Designing a nanobody against a bacterial nucleotidyltransferase domain protein

This site asks a binder to cover greasy side chains while satisfying the carboxylates around them. One target helix presents A65, Y68 and L69 among acidic residues such as D66 and D70, and a neighbouring strand sets D84 beside I86.

Target: MVAAESEIVVIALIVDNTVQIAELCRRQIVRKLEVFGSATTDRFDSATSDVDMIVDLEPYSDDIADRYLDLAYGLEEILGRSVDLITSRSIRNPYFRLAVDSQRETVYEDVNREAAA

Starting nanobody: EVQLLESGGGLVQAGDSLRLSCAASGRTDDLLLMGWFRQAPGKEREFVAAISVRRGRTYYADSVKGRFTISRDNAKNTVYLQMNSLKPEDTAIYYCAAQDSNGGFSPRHPDFYDYWGQGTQVTVSS

Predicted starting complex, target first:
Amino acid sequence: MVAAESEIVVIALIVDNTVQIAELCRRQIVRKLEVFGSATTDRFDSATSDVDMIVDLEPYSDDIADRYLDLAYGLEEILGRSVDLITSRSIRNPYFRLAVDSQRETVYEDVNREAAA
Amino acid sequence: EVQLLESGGGLVQAGDSLRLSCAASGRTDDLLLMGWFRQAPGKEREFVAAISVRRGRTYYADSVKGRFTISRDNAKNTVYLQMNSLKPEDTAIYYCAAQDSNGGFSPRHPDFYDYWGQGTQVTVSS
């Protein structure tokens, strides 16, 4: 999977921080975290591109907004750039799903739990 | 049903401060997040700030970070937006919005907010 320079930069950025991302995901009870969009293509610009991510935070609890925001800020701190973090529930819209499903790569997964959908 | 009522808008000069309020009423027990959006003439509605209902975590658009502060009065179901160092570019209708637990969750995207206020005008003159 070593391909275009843009993909290499995003992949290296994530690989270099895998332990910190995993620790953050465990603290926020993340079931699965993925990257998509330009972060998985050669269109990624390390100076200007946001990192697009999908997170499965199921099951939702009354602190879901707190978990989401702590996760989003934590990822931005670890990765040194803006992160556009979208929940799995938000992707249930079929038109939005088509754009996302074409390129997704897993960053973290809690292997002890089933994915929500 | 949740109803949101904004107040505190007005006409101010560049460099001034202004505080917006948003009171939530109705079935507020399931609210997860409250936030502010704004819409300038001829532009699309854009995210300003959000705050989680339970623990008060905050999230800001880059354009307002360091100048605006979102806060919440837990007892009153009221969210505030303290706007300091106002610029003419901040001129817009400001909308309060809220998300509950029934749908997807995304603080920056207006399509995921279930409830909206009618808006309050903020005008910043040079």

All structures and outcomes here come from computation, not experiment. Both chains are numbered sequentially, without an antibody numbering scheme. Swaps are always in the nanobody, and each candidate is compared with the parent sequence, the best design up to that point.

1. G104S changes a CDR3 glycine that grazes target T87, R89 and S90. Predicted affinity stays level, and the parent sequence is kept. The serine only brushes S90, so its hydroxyl apparently finds no useful partner.

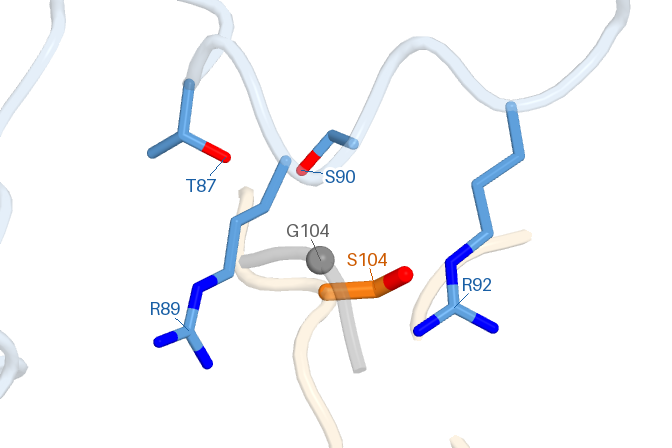
G104S near target T87, R89, S90 and R92, with the old side chain gray, the new one orange and the target blue. Only one of the repeated predictions is pictured each time, with dashes for its possible hydrogen bonds; some don't hold up in repeat predictions, and the text doesn't count them.

2. R57K replaces a CDR2 arginine that lies against target D66, L69 and D70, forming a salt bridge with D70. The calculation shows no real preference, so arginine stays. Lysine loses L69 but keeps the bridge, suggesting that either positive side chain can serve.

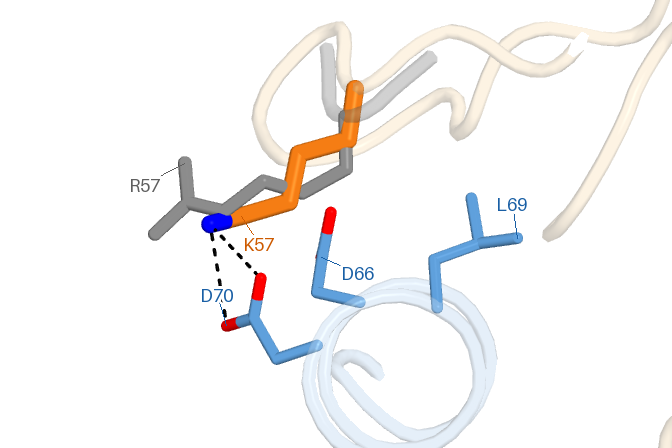
R57K with target D66, L69 and D70.

3. L32K alters a CDR1 leucine resting on target D62 and I64. The modelled interface improves, and the swap enters the parent sequence. Lysine touches the same pair, while CDR3 gains contacts with target N93, Y95 and F96 and loses a hydrogen bond to T87. A positive charge probably suits this acidic edge, although no salt bridge appears.

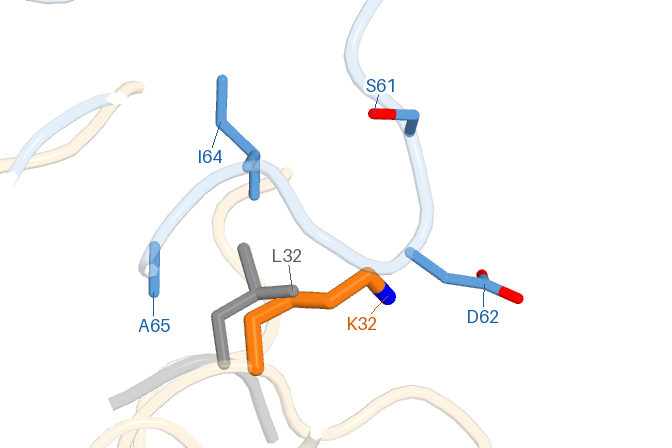
L32K with target S61, D62, I64 and A65.

4. N102D acts on a CDR3 asparagine whose backbone hydrogen-bonds to target R89. Computed binding goes down, and the swap is set aside. Aspartate barely reaches R89 and the bond disappears, so a nearby opposite charge does not guarantee a pairing.

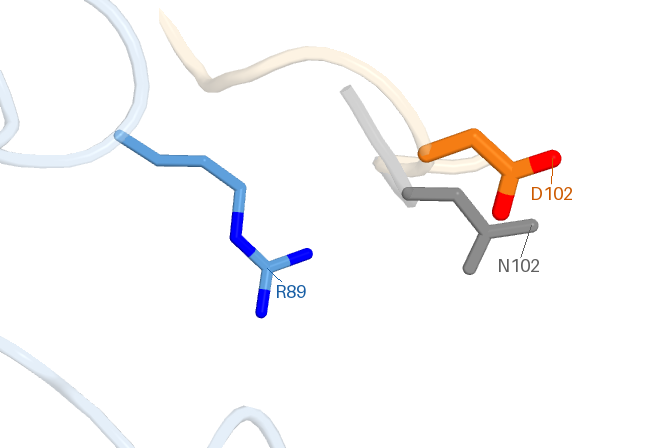
N102D beside target R89.

5. S106G removes a CDR3 side chain that lightly touches target F96. This candidate is disfavored by the calculation and dropped. Glycine skims target Y68, L85 and I86, while contacts shift elsewhere, with those to I64, D63 and Y95 lost. Added flexibility may let this parent's loop settle differently.

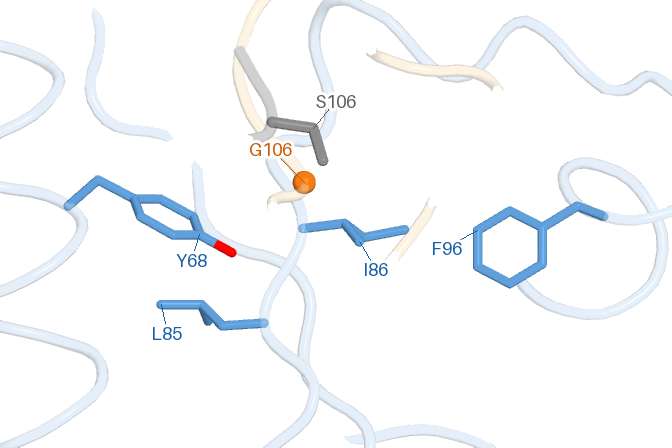
S106G with target Y68, L85, I86 and F96.

6. R55I replaces a CDR2 arginine that forms a salt bridge with target D63, packs on D66 and hydrogen-bonds to it through the backbone. Predicted affinity falls sharply, and arginine is retained. The variant has no reliable modelled placement, so its contacts cannot be read. A branched hydrophobic side chain may simply fit poorly among these carboxylates.

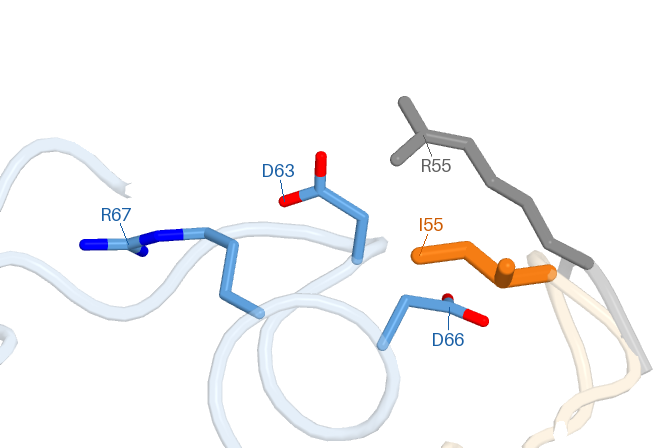
R55I laid onto the parent's pose, with target D63, D66 and R67.

7. P107A changes a CDR3 proline lying against target Y68. Computed binding goes up, and alanine is carried forward. It keeps that packing and adds a backbone hydrogen bond to Y68, plausibly because it has the amide hydrogen that proline lacks. Nanobody L33 and Y59 also gain helix contacts, though R54 loses its salt bridge to target D62.

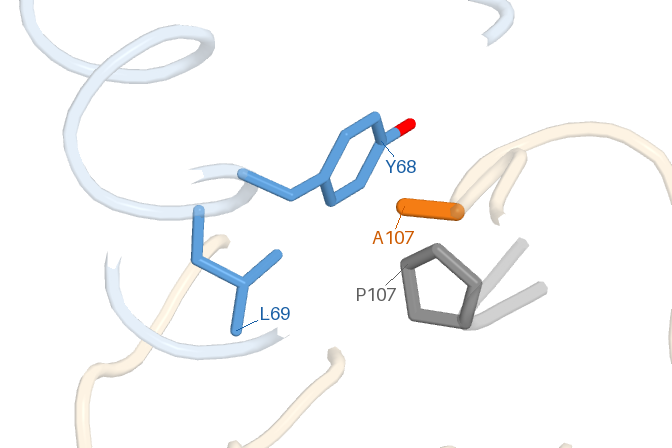
P107A with target Y68 and L69.

8. L33I reshapes a CDR1 side chain touching target A65 and L69. The modelled interface is about as good as before, and leucine remains. Isoleucine adds target Y68 while nanobody R57 lets go of L69, which looks like an even trade.

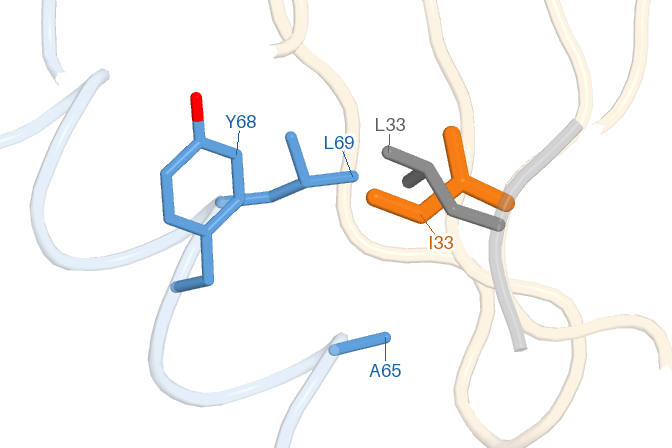
L33I with target A65, Y68 and L69.

9. R55G, A107P and H109R come together. In the parent, R55 and A107 make backbone hydrogen bonds to target D66 and Y68, respectively, and H109 in CDR3 hydrogen-bonds to target D84. The modelled interface deteriorates badly, and none is adopted. Glycine keeps its backbone bond, proline loses the one to Y68, and R109 leaves D84, merely grazing F96. Undoing P107A probably contributes, but the three effects cannot be separated here.

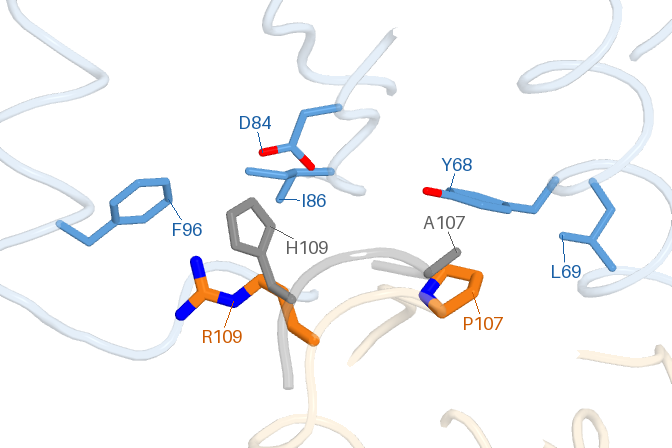
H109R and A107P with target Y68, L69, D84, I86 and F96.

10. N102D, H109R and F112L all fall in CDR3, where N102 now barely meets target R89, H109 bonds to D84 and F112 rests on S90. Predicted affinity rises, and all three join the parent sequence. R109 forms a salt bridge with target D84 and lies along I86 and F96, while D102 and L112 match their predecessors' contacts. Arginine's charged tip and long stem offer an attractive explanation, though no swap is isolated.

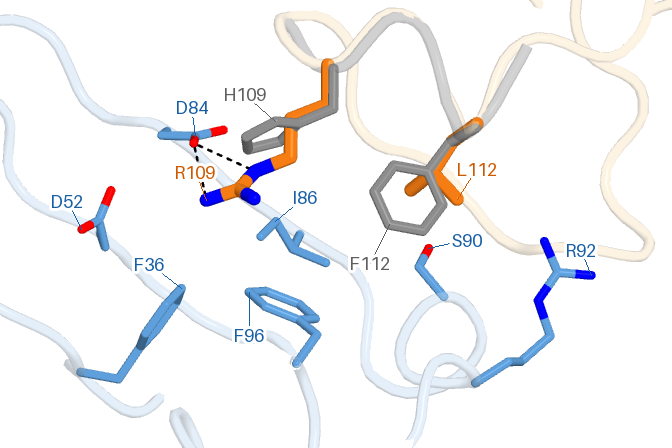
H109R and F112L with target F36, D52, D84, I86, S90, R92 and F96.

11. R109P replaces that arginine, with its bridge to target D84 and packing on I86 and F96. The calculation strongly disfavors this candidate, so R109 stays. Proline retains only a contact with D84, and nanobody L33, A50 and S101 also lose contacts. The position seems to need reach and polarity, and proline may distort the loop besides.

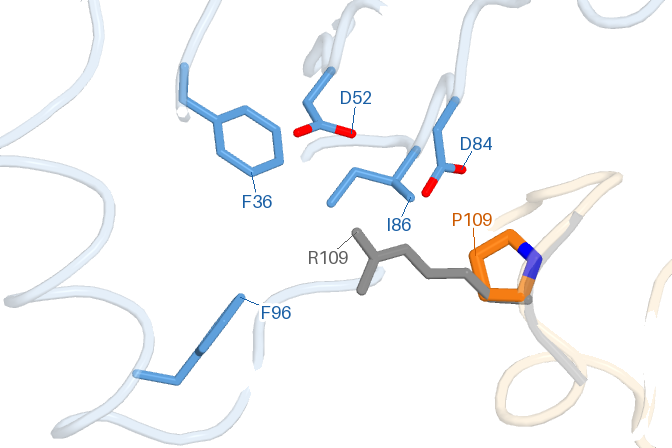
R109P with target F36, D52, D84, I86 and F96.

12. L33I, R55G and S106G are combined. L33 sits on target Y68 and L69, R55 engages D63 and D66, and S106 now packs on I86. Computed binding hardly moves, leaving the parent in place. Isoleucine adds target A65, G55 keeps only the backbone bond to D66, and G106 loosens from I86 as CDR3 rearranges its hydrogen bonds. The earlier cost of S106G may be offset here or depend on the parent.

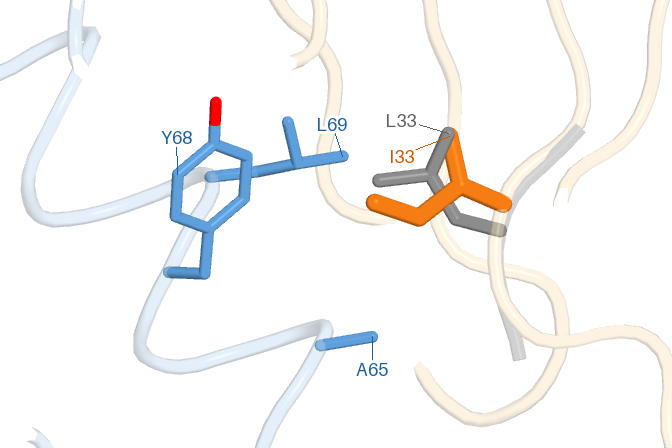
L33I with target A65, Y68 and L69.

13. R55G alone removes the side chain that bridges to target D63 and lies on D66. Predicted affinity is essentially unchanged, and the swap is not kept. The backbone bond to D66 survives. The salt bridge thus looks dispensable in this parent, suggesting that isoleucine's trouble came from its own shape or greasiness.

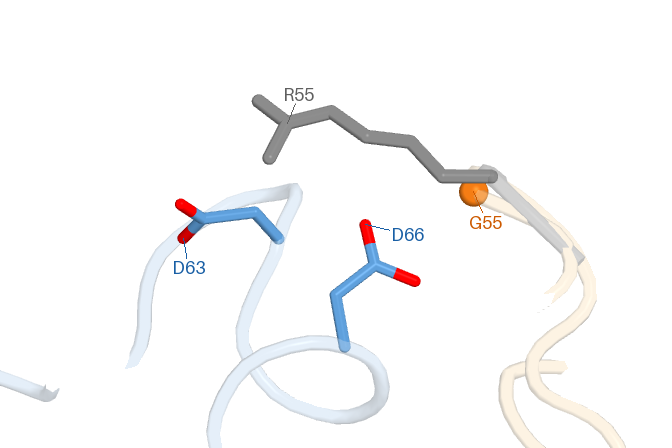
R55G with target D63 and D66.

14. D30S changes a CDR1 residue with no steady target contact. The calculation is indifferent, and aspartate stays. Serine makes no lasting contact either, as expected outside the interface.

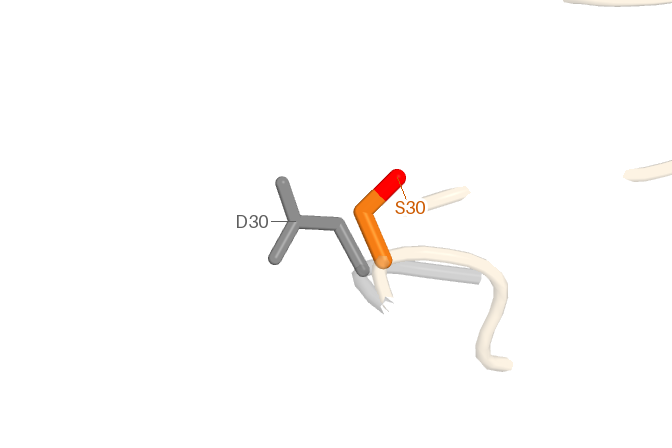
D30S, with no target residue close enough to draw.

15. K32Y, I51V and L112H span all three CDRs. K32 now only grazes target D62 and A65, I51 brushes L69, and L112 rests on S90. The modelled interface neither improves nor deteriorates appreciably, so the parent stands. Tyrosine packs on target D62, I64 and A65, while valine and histidine keep the old contacts. The extra packing brings no net gain, and the contacts do not say why.

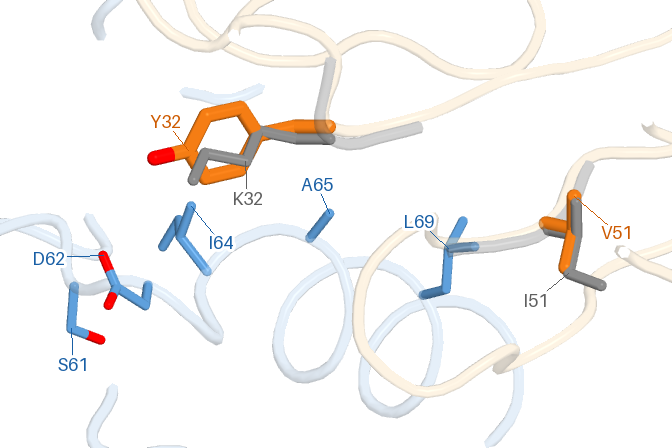
K32Y and I51V with target S61, D62, I64, A65 and L69.

16. A50L enlarges a CDR2 residue touching target L69. Computed binding holds steady, and alanine is kept. Leucine still meets L69, and nanobody R109 gains a salt bridge to target D52 but leaves I86, while F105 leaves target Y60. Gains and losses appear to cancel.

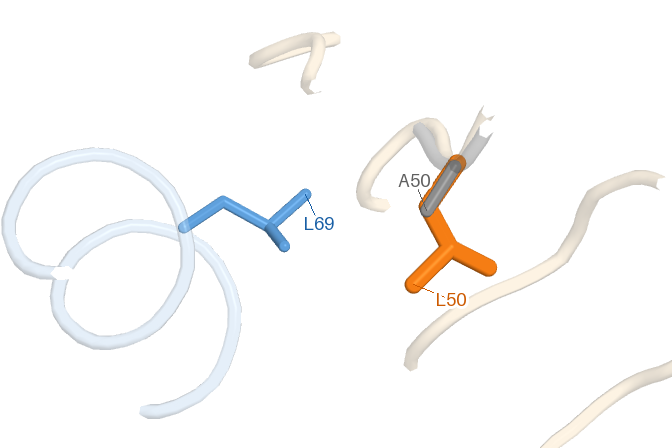
A50L beside target L69.

The best design is candidate 10, carrying L32K, N102D, P107A, H109R and F112L. Its modelled interface is confident, and its predicted affinity is far above the start.

Final nanobody: EVQLLESGGGLVQAGDSLRLSCAASGRTDDLKLMGWFRQAPGKEREFVAAISVRRGRTYYADSVKGRFTISRDNAKNTVYLQMNSLKPEDTAIYYCAAQDSDGGFSARRPDLYDYWGQGTQVTVSS

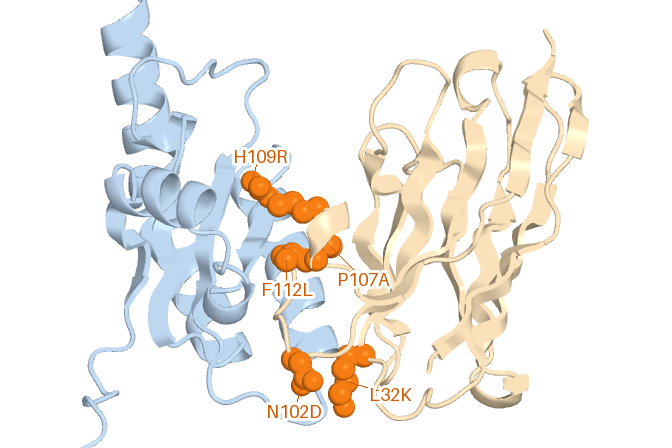
The final complex, with the target pale blue, the nanobody pale orange and side chains differing from the start as orange spheres.

The predictions favor a binder that covers the target helix with hydrophobic side chains and meets the surrounding acids with positive ones. Nanobody F105 lies across target Y60, I64, A65, Y68 and T87, and Y59 covers L69, A72 and Y73, although neither was varied. Leucine or isoleucine serves at 33, and arginine or lysine at 57, opposite target D70. The clearest preferences are for lysine over leucine at 32, alanine at 107 with its backbone free to bond to target Y68, and arginine at 109 spanning target D84, I86 and F96, seen with alanine at 107. Position 55 accepts arginine or glycine, both keeping the backbone bond to target D66. The calculations argue against isoleucine at 55, proline at 107 or 109, and N102D or S106G as lone swaps, while extra bulk at 50 or 104 brings no predicted gain.